Designing a nanobody against YjbR

The binder covers a patch of the Actinomycetes protein YjbR made of several strands, their neighbouring loops and a bit of helix. Aromatic and positively charged side chains share this surface.

Target sequence: MPSFADVAALALELPGTEEGVRYGHRTWQVGGKVYAWERPFSKADIKRFGSTAPPSGPVLAVSVADLGEKEAVLAAGDDAFFTIPHFDGYAAVLVELDRVGTDALREALEEAWACVAPAEAVAAHLRTHRASGGGGASA

Starting nanobody: QVQLQESGGGLVQAGGSLRLSCAASGNTAGIANMGWYRQAPGKEREFVAGIMVGYPGYADSVKGRFTISRDNAKNTVYLQMNSLKPEDTAVYYCAADEFNSVRPYWGQGTQVTVSS

Backbone model:
Amino acid sequence: MPSFADVAALALELPGTEEGVRYGHRTWQVGGKVYAWERPFSKADIKRFGSTAPPSGPVLAVSVADLGEKEAVLAAGDDAFFTIPHFDGYAAVLVELDRVGTDALREALEEAWACVAPAEAVAAHLRTHRASGGGGASA
Amino acid sequence: QVQLQESGGGLVQAGGSLRLSCAASGNTAGIANMGWYRQAPGKEREFVAGIMVGYPGYADSVKGRFTISRDNAKNTVYLQMNSLKPEDTAVYYCAADEFNSVRPYWGQGTQVTVSS
Repeated sequence: MPSFADVAALALELPGTEEGVRYGHRTWQVGGKVYAWERPFSKADIKRFGSTAPPSGPVLAVSVADLGEKEAVLAAGDDAFFTIPHFDGYAAVLVELDRVGTDALREALEEAWACVAPAEAVAAHLRTHRASGGGGASA
Repeated sequence: QVQLQESGGGLVQAGGSLRLSCAASGNTAGIANMGWYRQAPGKEREFVAGIMVGYPGYADSVKGRFTISRDNAKNTVYLQMNSLKPEDTAVYYCAADEFNSVRPYWGQGTQVTVSS
């Protein structure tokens, strides 16, 4: 099961990534923009689950390209990826680390990084990793 | 441009309470994160409490005494400060930023003074 130590290791492999803290939350950022952060559930979030138990393990937030991509990710059938009302209208999804596979986590972090990294860095990264098929996954 | 207006600072005895408010105005549609930092004389500005996309976080020195909340309809963040101590004396600054930015907008600050 991936941990936040695994998230940090994967994120720090991405060009220009720095680990930070914003408003008391551990973040991974590039070029002055956050693309992933620790996002446990608030009391309000837990209350909104009602009688359904919320995910019990560590939760990561990751950026996606836009609200259309958010919808596509959530529709793709990987139960590790979800959203909550606080994220309505924001181009980001939540990841239950206890349920996500390492390959899916790596891909999500790379795609999130690509959403905010400088265009030149993204282009260079894609040339070395052949993004054919990867960027359109599950769309 | 986003403008931040703090209010609610003042003088209070140790053990007392204050409630700070910070209202955001202007182009606020992208503001997802709001919070409070403070700066005492001769010290660096430090994080106090914040809400990042609906999740509250607190500095260790204020956990259990301070409560942050946000009224999204008013684009306003509140800091309820209970059991105040002289070491809480500082200028309290409101911060706000967009969903994924690391560059916040800052308020002008409001003085909180806790007498022993």

Numbering runs sequentially along each chain, rather than by an antibody scheme, and every replacement is in the binder. All structures and binding effects here are computed predictions, not laboratory measurements. Each trial is compared with the best design so far, initially the starting nanobody.

Q: Gly54 in CDR2 grazes target Arg39, Ser42 and His86. Asp97 in CDR3 forms a salt bridge with target Arg22 and a hydrogen bond with Tyr23. What do G54D and D97S do together?

A: Predicted affinity falls, and the pair is dropped. Asp54 rests against His86, while Ser97 keeps the hydrogen bond but lacks the salt bridge. Either replacement could be responsible.

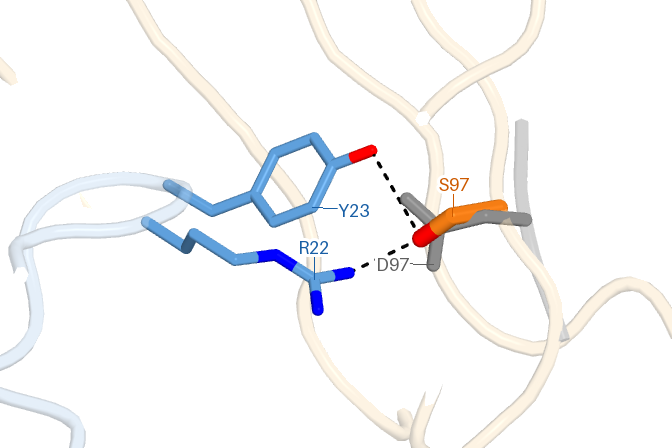
D97S beside target Arg22 and Tyr23, with the old side chain gray, the new one orange and target residues blue. These views use one predicted model apiece and draw its polar contacts as dashes; only those that persist from model to model count as bonds in the text.

Q: Pro104 in CDR3 has no lasting contact with the target. What follows from P104D?

A: Predicted affinity holds steady, so the starting design stays. Asp104 finds no lasting partner either, which probably explains the indifference.

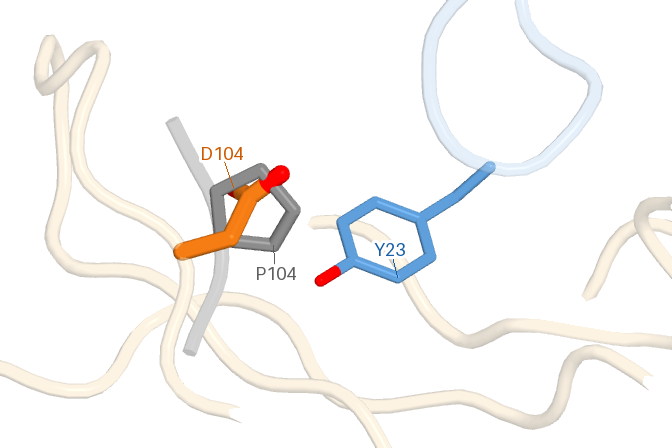
P104D with target Tyr23.

Q: Asp97 bonds to target Arg22 and Tyr23, and Asn100 in CDR3 pairs its backbone with that of target Val34. How do D97M and N100Y fare?

A: Predicted affinity falls sharply, and neither is kept. The model cannot place this variant reliably. Added bulk may crowd CDR3, but no contacts are available to confirm that.

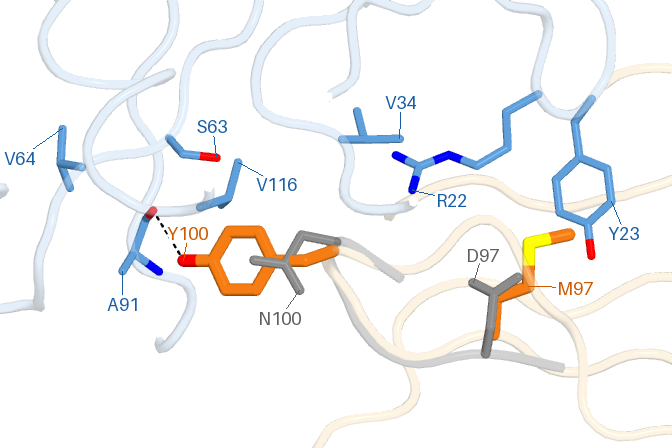
N100Y and D97M with target residues including Arg22, Tyr23 and Val34.

Q: Met52 in CDR2 lies against target Tyr23 and Trp37, while Asp97 holds Arg22 and Tyr23. What about M52K with D97S?

A: The pair is rejected after a steep fall in predicted affinity. No dependable binding position emerges. Adding a positive charge and removing a negative one may be unfavorable near the target's arginines.

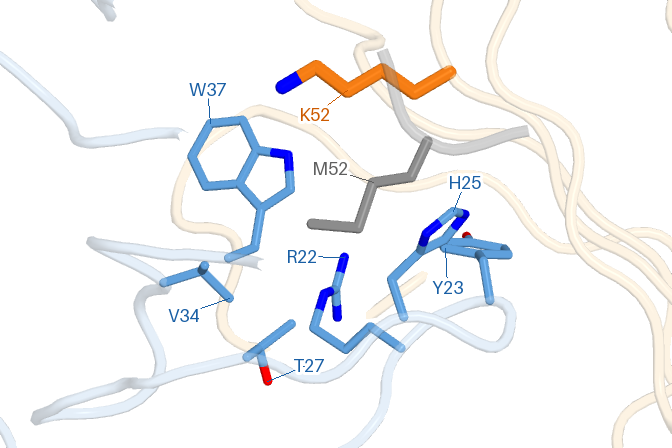
M52K, overlaid on the earlier pose, with target residues including Tyr23 and Trp37.

Q: Gly54 skims target Arg39, Ser42 and His86, and Pro104 has no regular partner. What happens with G54R and P104N?

A: Predicted affinity falls a long way, and both are discarded. The binder's placement becomes uncertain. Arginine may be too large, or repelled by Arg39, though it is not tested alone.

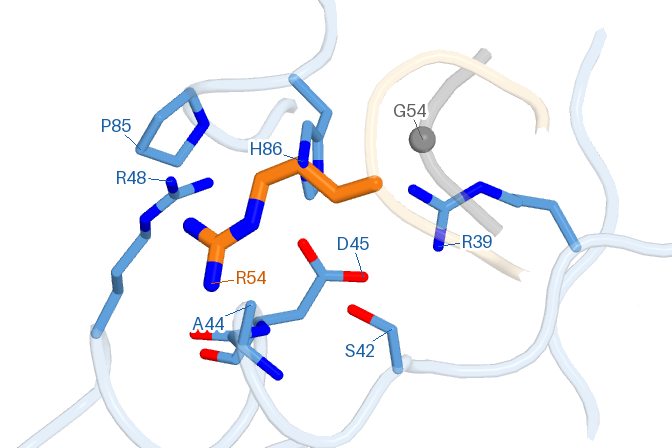
G54R, overlaid on the earlier pose, with target residues including Arg39, Ser42 and His86.

Q: Asn100 pairs backbones with target Val34. Val102, also in CDR3, leans on target Arg22 and Gly32 and pairs backbones with Gly32. What do N100G and V102T bring?

A: Predicted affinity rises, making this the best design so far. Both backbone pairings survive. Thr102 adds a side-chain hydrogen bond to the Gly32 backbone, touches Lys33, and bonds to Arg22 through its backbone as binder Ser101 stops doing so. Binder Ile31 gains a bond to target Tyr90. The richer bonding may help, but the credit cannot be divided.

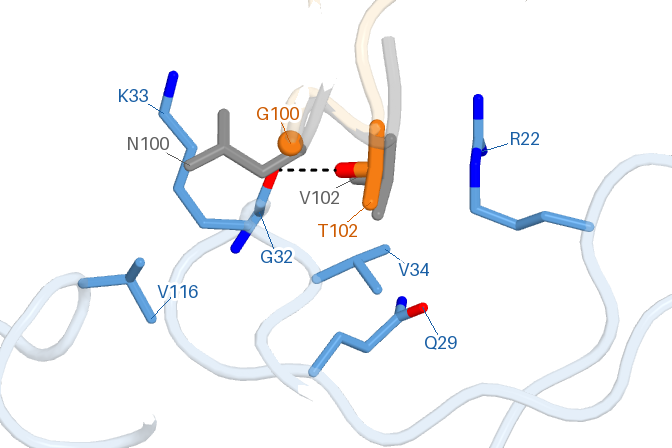
V102T and N100G with target residues including Arg22, Gly32, Lys33 and Val34.

Q: Gly54 sits lightly by target Arg39, Ser42 and His86, and Ser101 in CDR3 brushes Arg22, Gly32 and Lys33. How does G54S with S101G compare?

A: There is a large fall in predicted affinity, so neither stays. Ser54 meets His86 and the Gly101 backbone bonds to Arg22, but the bonds from Gly100 to Val34 and Ile31 to Tyr90 disappear. Adjacent glycines may loosen CDR3. Alternatively, position 54 may dislike side chains, which would also fit the earlier trials there.

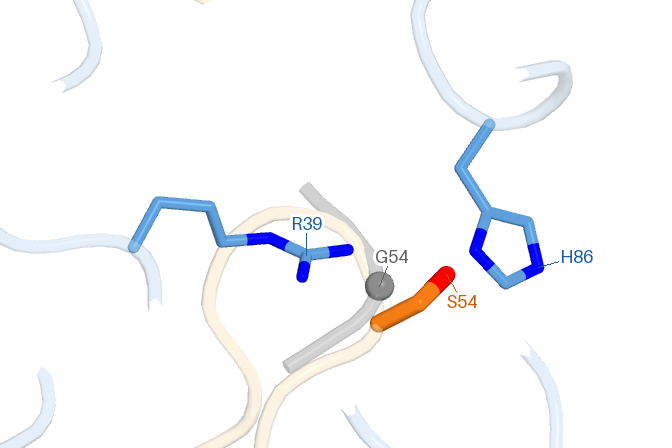
G54S with target Arg39 and His86.

Q: Tyr55 in CDR2 spreads over target His25 and Arg39 through Ser42, its backbone bonding to His25. Pro104 now grazes Arg22. What results from Y55S and P104D?

A: Predicted affinity rises greatly, and both enter the best design so far. Ser55 keeps the backbone bond and adds side-chain hydrogen bonds to His25 and the Pro40 backbone. Asp104 has no lasting contact, and the backbone bonds from Gly100 to Val34 and Thr102 to Arg22 lapse. Since P104D alone was neutral earlier, the likelier cause is serine's small hydroxyl fitting between polar partners.

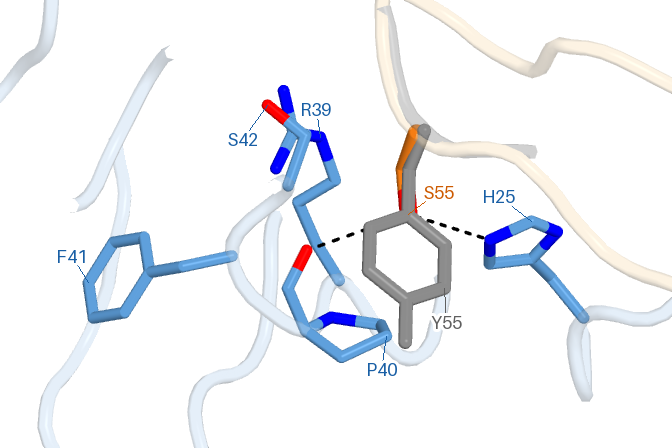
Y55S with target His25, Arg39, Pro40, Phe41 and Ser42.

Q: Gly100 now makes only glancing contact with target Lys33. What does G100L do?

A: Predicted affinity is essentially unchanged, and glycine stays. Leu100 settles against target Val34 and Trp37, so there appears to be room, but filling it brings no evident benefit.

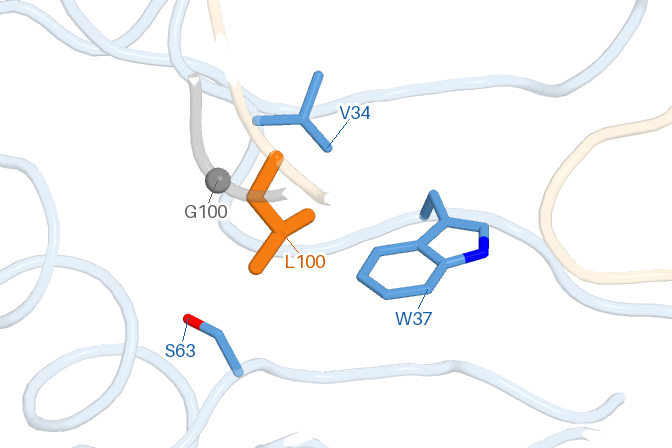
G100L with target Val34, Trp37 and Ser63.

Q: Ala32 in CDR1 rests on target Tyr90, and Ile51 in CDR2 hardly reaches Tyr23. What comes of A32Q with I51L?

A: Predicted affinity falls heavily, and the pair is set aside. Both positions keep their partners, but binder Phe99 loses target Ala91 and Ala92, and Thr102 loses Lys33. A longer side chain against Tyr90 may displace CDR3, although Leu51 could also contribute.

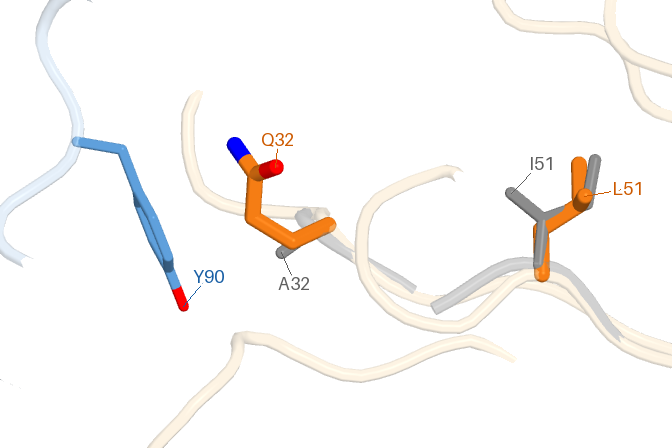
A32Q and I51L with target Tyr90.

Q: Thr102 currently lies against target Gly32 and Lys33. What is the effect of reversing it with T102V?

A: Predicted affinity barely moves, and threonine is retained. Valine has a similar branched shape and touches the same residues, suggesting that the hydroxyl is dispensable in this design.

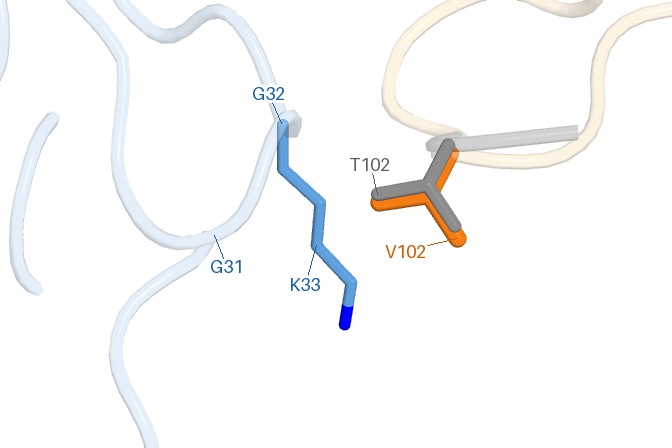
T102V with target Gly31, Gly32 and Lys33.

Q: Asn33 in CDR1 sits against target Tyr23. How does N33K fare?

A: A large fall in predicted affinity rules it out. Lys33 of the binder still touches Tyr23, so the contacts do not explain the loss. Its length, or its charge near target Arg22, may be at fault.

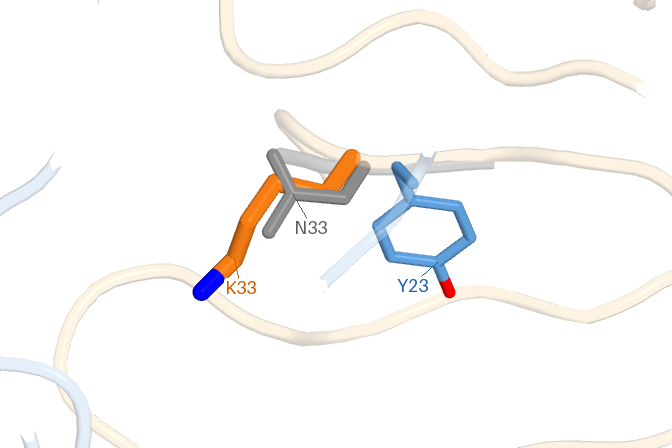
N33K with target Tyr23.

Q: Ser55 hydrogen bonds to target His25 and the Pro40 backbone, and touches Arg39. What happens with S55L?

A: Predicted affinity falls, so serine remains. Leu55 keeps the backbone bond to His25 and lies against His25, Arg39, Pro40 and Ser42, while Asp104 gains a salt bridge with Arg22. Leucine cannot make serine's side-chain bonds, supporting the idea that they matter more than bulk here.

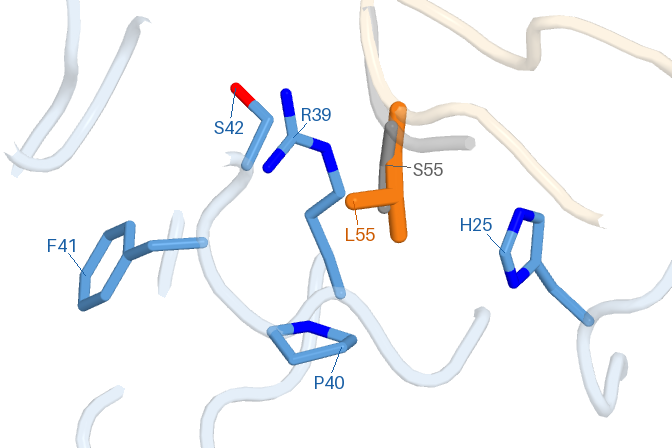
S55L with target His25, Arg39, Pro40, Phe41 and Ser42.

Q: Met52 now touches target Arg22, His25 and Trp37. Asp97 bridges to Arg22 and both bonds to and leans on Tyr23. What do M52E and D97L do?

A: Predicted affinity falls steeply, and neither is adopted. The model finds no trustworthy arrangement. As with lysine, burying a charge at position 52 may be costly, but both trials also alter position 97.

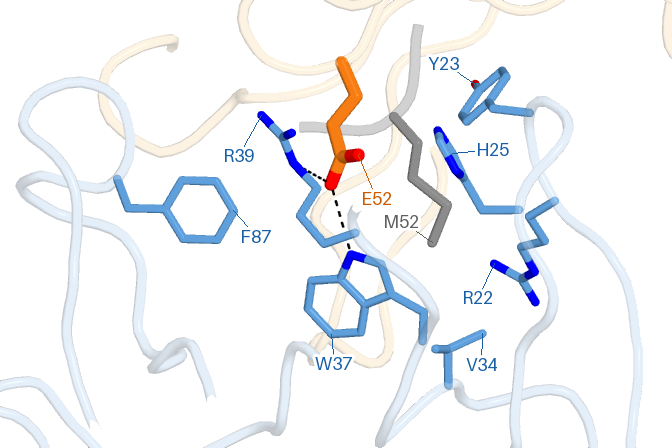
M52E with target residues including Arg22, His25 and Trp37.

Q: Asp97 still has its salt bridge to target Arg22 and its contacts with Tyr23. What about D97A alone?

A: Predicted affinity rises, giving a new best design so far. Ala97 touches Tyr23 and bonds to it through the backbone. Binder Ala95 and Ala96 also engage Tyr23, and Gly100 pairs with Val34 again. A small side chain probably lets the ring settle against CDR3. The salt bridge from this position is evidently dispensable here, so its loss need not explain the earlier falls.

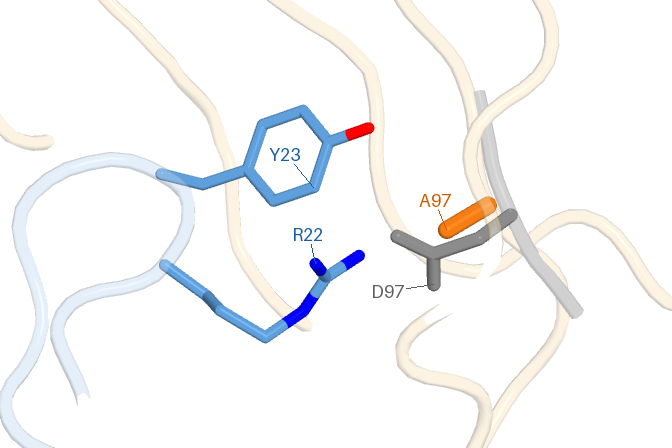
D97A with target Arg22 and Tyr23.

Q: Gly50 in CDR2 just reaches target Tyr23, which Ala97 touches and bonds to. What follows from G50L with A97Y?

A: Predicted affinity falls drastically, and both are abandoned. No convincing complex is modelled. The larger side chains may take up the space Tyr23 needs.

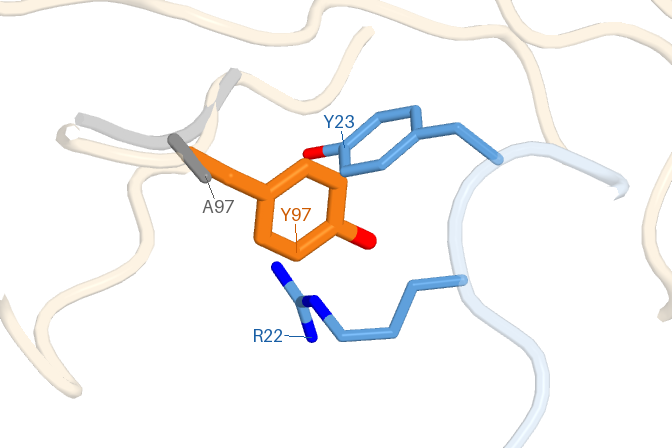
A97Y, overlaid on the earlier pose, with target Arg22 and Tyr23.

Q: Ala32 touches target Tyr90, and Gly100 pairs backbones with Val34. How do A32F and G100W compare?

A: They are not kept, as predicted affinity falls markedly. Both contacts persist and Trp100 reaches target Lys33, but binder Val53 loses Tyr90 and Thr102 loses Lys33. The rings may push their neighbours away. Position 100 tolerated leucine, which casts some suspicion on Phe32 without clearing tryptophan.

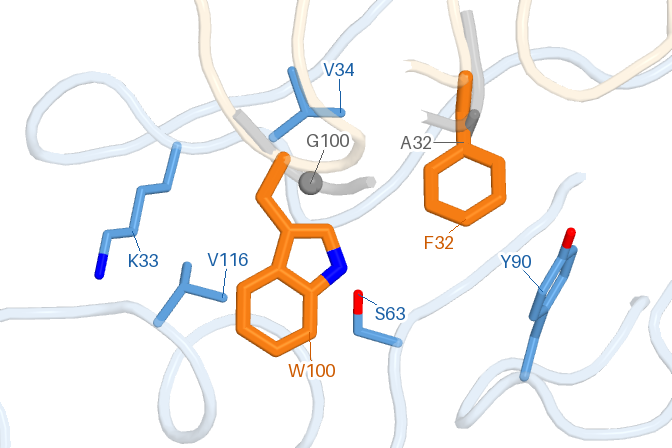
G100W and A32F with target residues including Lys33, Val34 and Tyr90.

Q: Met34 in CDR1 grazes target Tyr23, and Ala95 in CDR3 rests against it. What do M34K and A95M do?

A: Predicted affinity falls substantially, and the pair is left out. Both still meet Tyr23, but Ala96 loses its bond to that residue, and CDR2 loses contact with target Thr27 and Ser42, despite some gains elsewhere. Met95 may crowd the ring, or lysine may disturb a position that usually faces a nanobody's core.

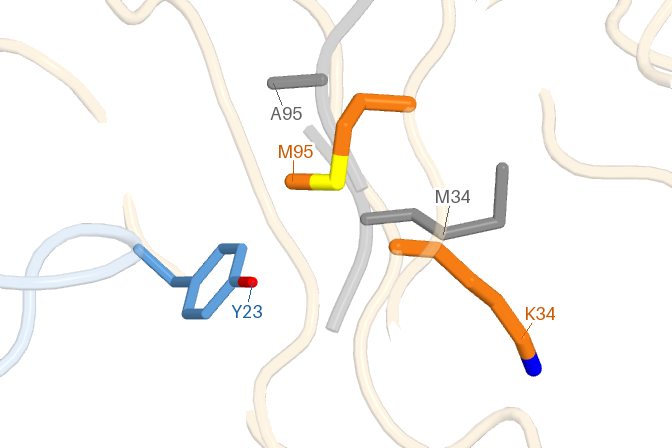
A95M and M34K with target Tyr23.

The best design overall carries Y55S, D97A, N100G, V102T and P104D. Its predicted affinity is far above the starting design's, and its interface is modelled with confidence.

Final sequence: QVQLQESGGGLVQAGGSLRLSCAASGNTAGIANMGWYRQAPGKEREFVAGIMVGSPGYADSVKGRFTISRDNAKNTVYLQMNSLKPEDTAVYYCAAAEFGSTRDYWGQGTQVTVSS

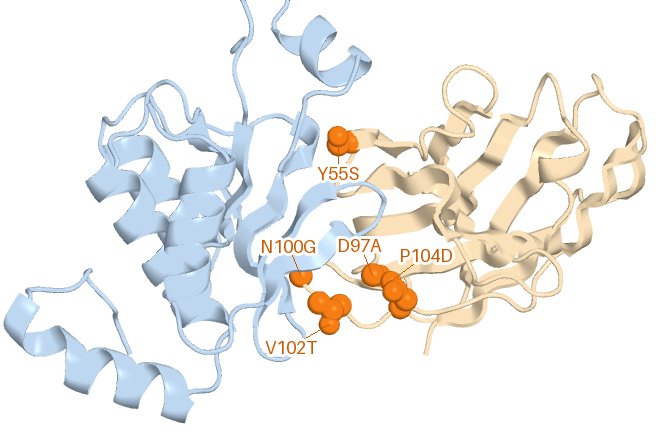
The final complex, with the target pale blue, the binder pale orange and side chains that differ from the start as orange spheres.

The predictions favor a binder that leaves room for target Tyr23, with alanines at 95 to 97 and Asn33 and framework Phe47 alongside. They also favor a small hydrogen-bonding serine at 55, facing target His25 and Pro40. Nonpolar Ala32, Met52, Val53 and Phe99 cover the target's Trp37, Phe87 and Tyr90, though none is tested alone.

CDR3 pairs its backbone with target Gly32 and Val34, with some freedom of side chain: glycine or leucine at 100, threonine or valine at 102. In the final model, Asp104 supplies a salt bridge to target Arg22 and a hydrogen bond to Tyr23, of untested value.

The predictions argue most directly against lysine at binder position 33 and leucine at 55. On the weaker evidence of paired replacements, they also discourage bulk at 32, 50, 95 and 97, charge at 34 or 52, and replacing Gly54.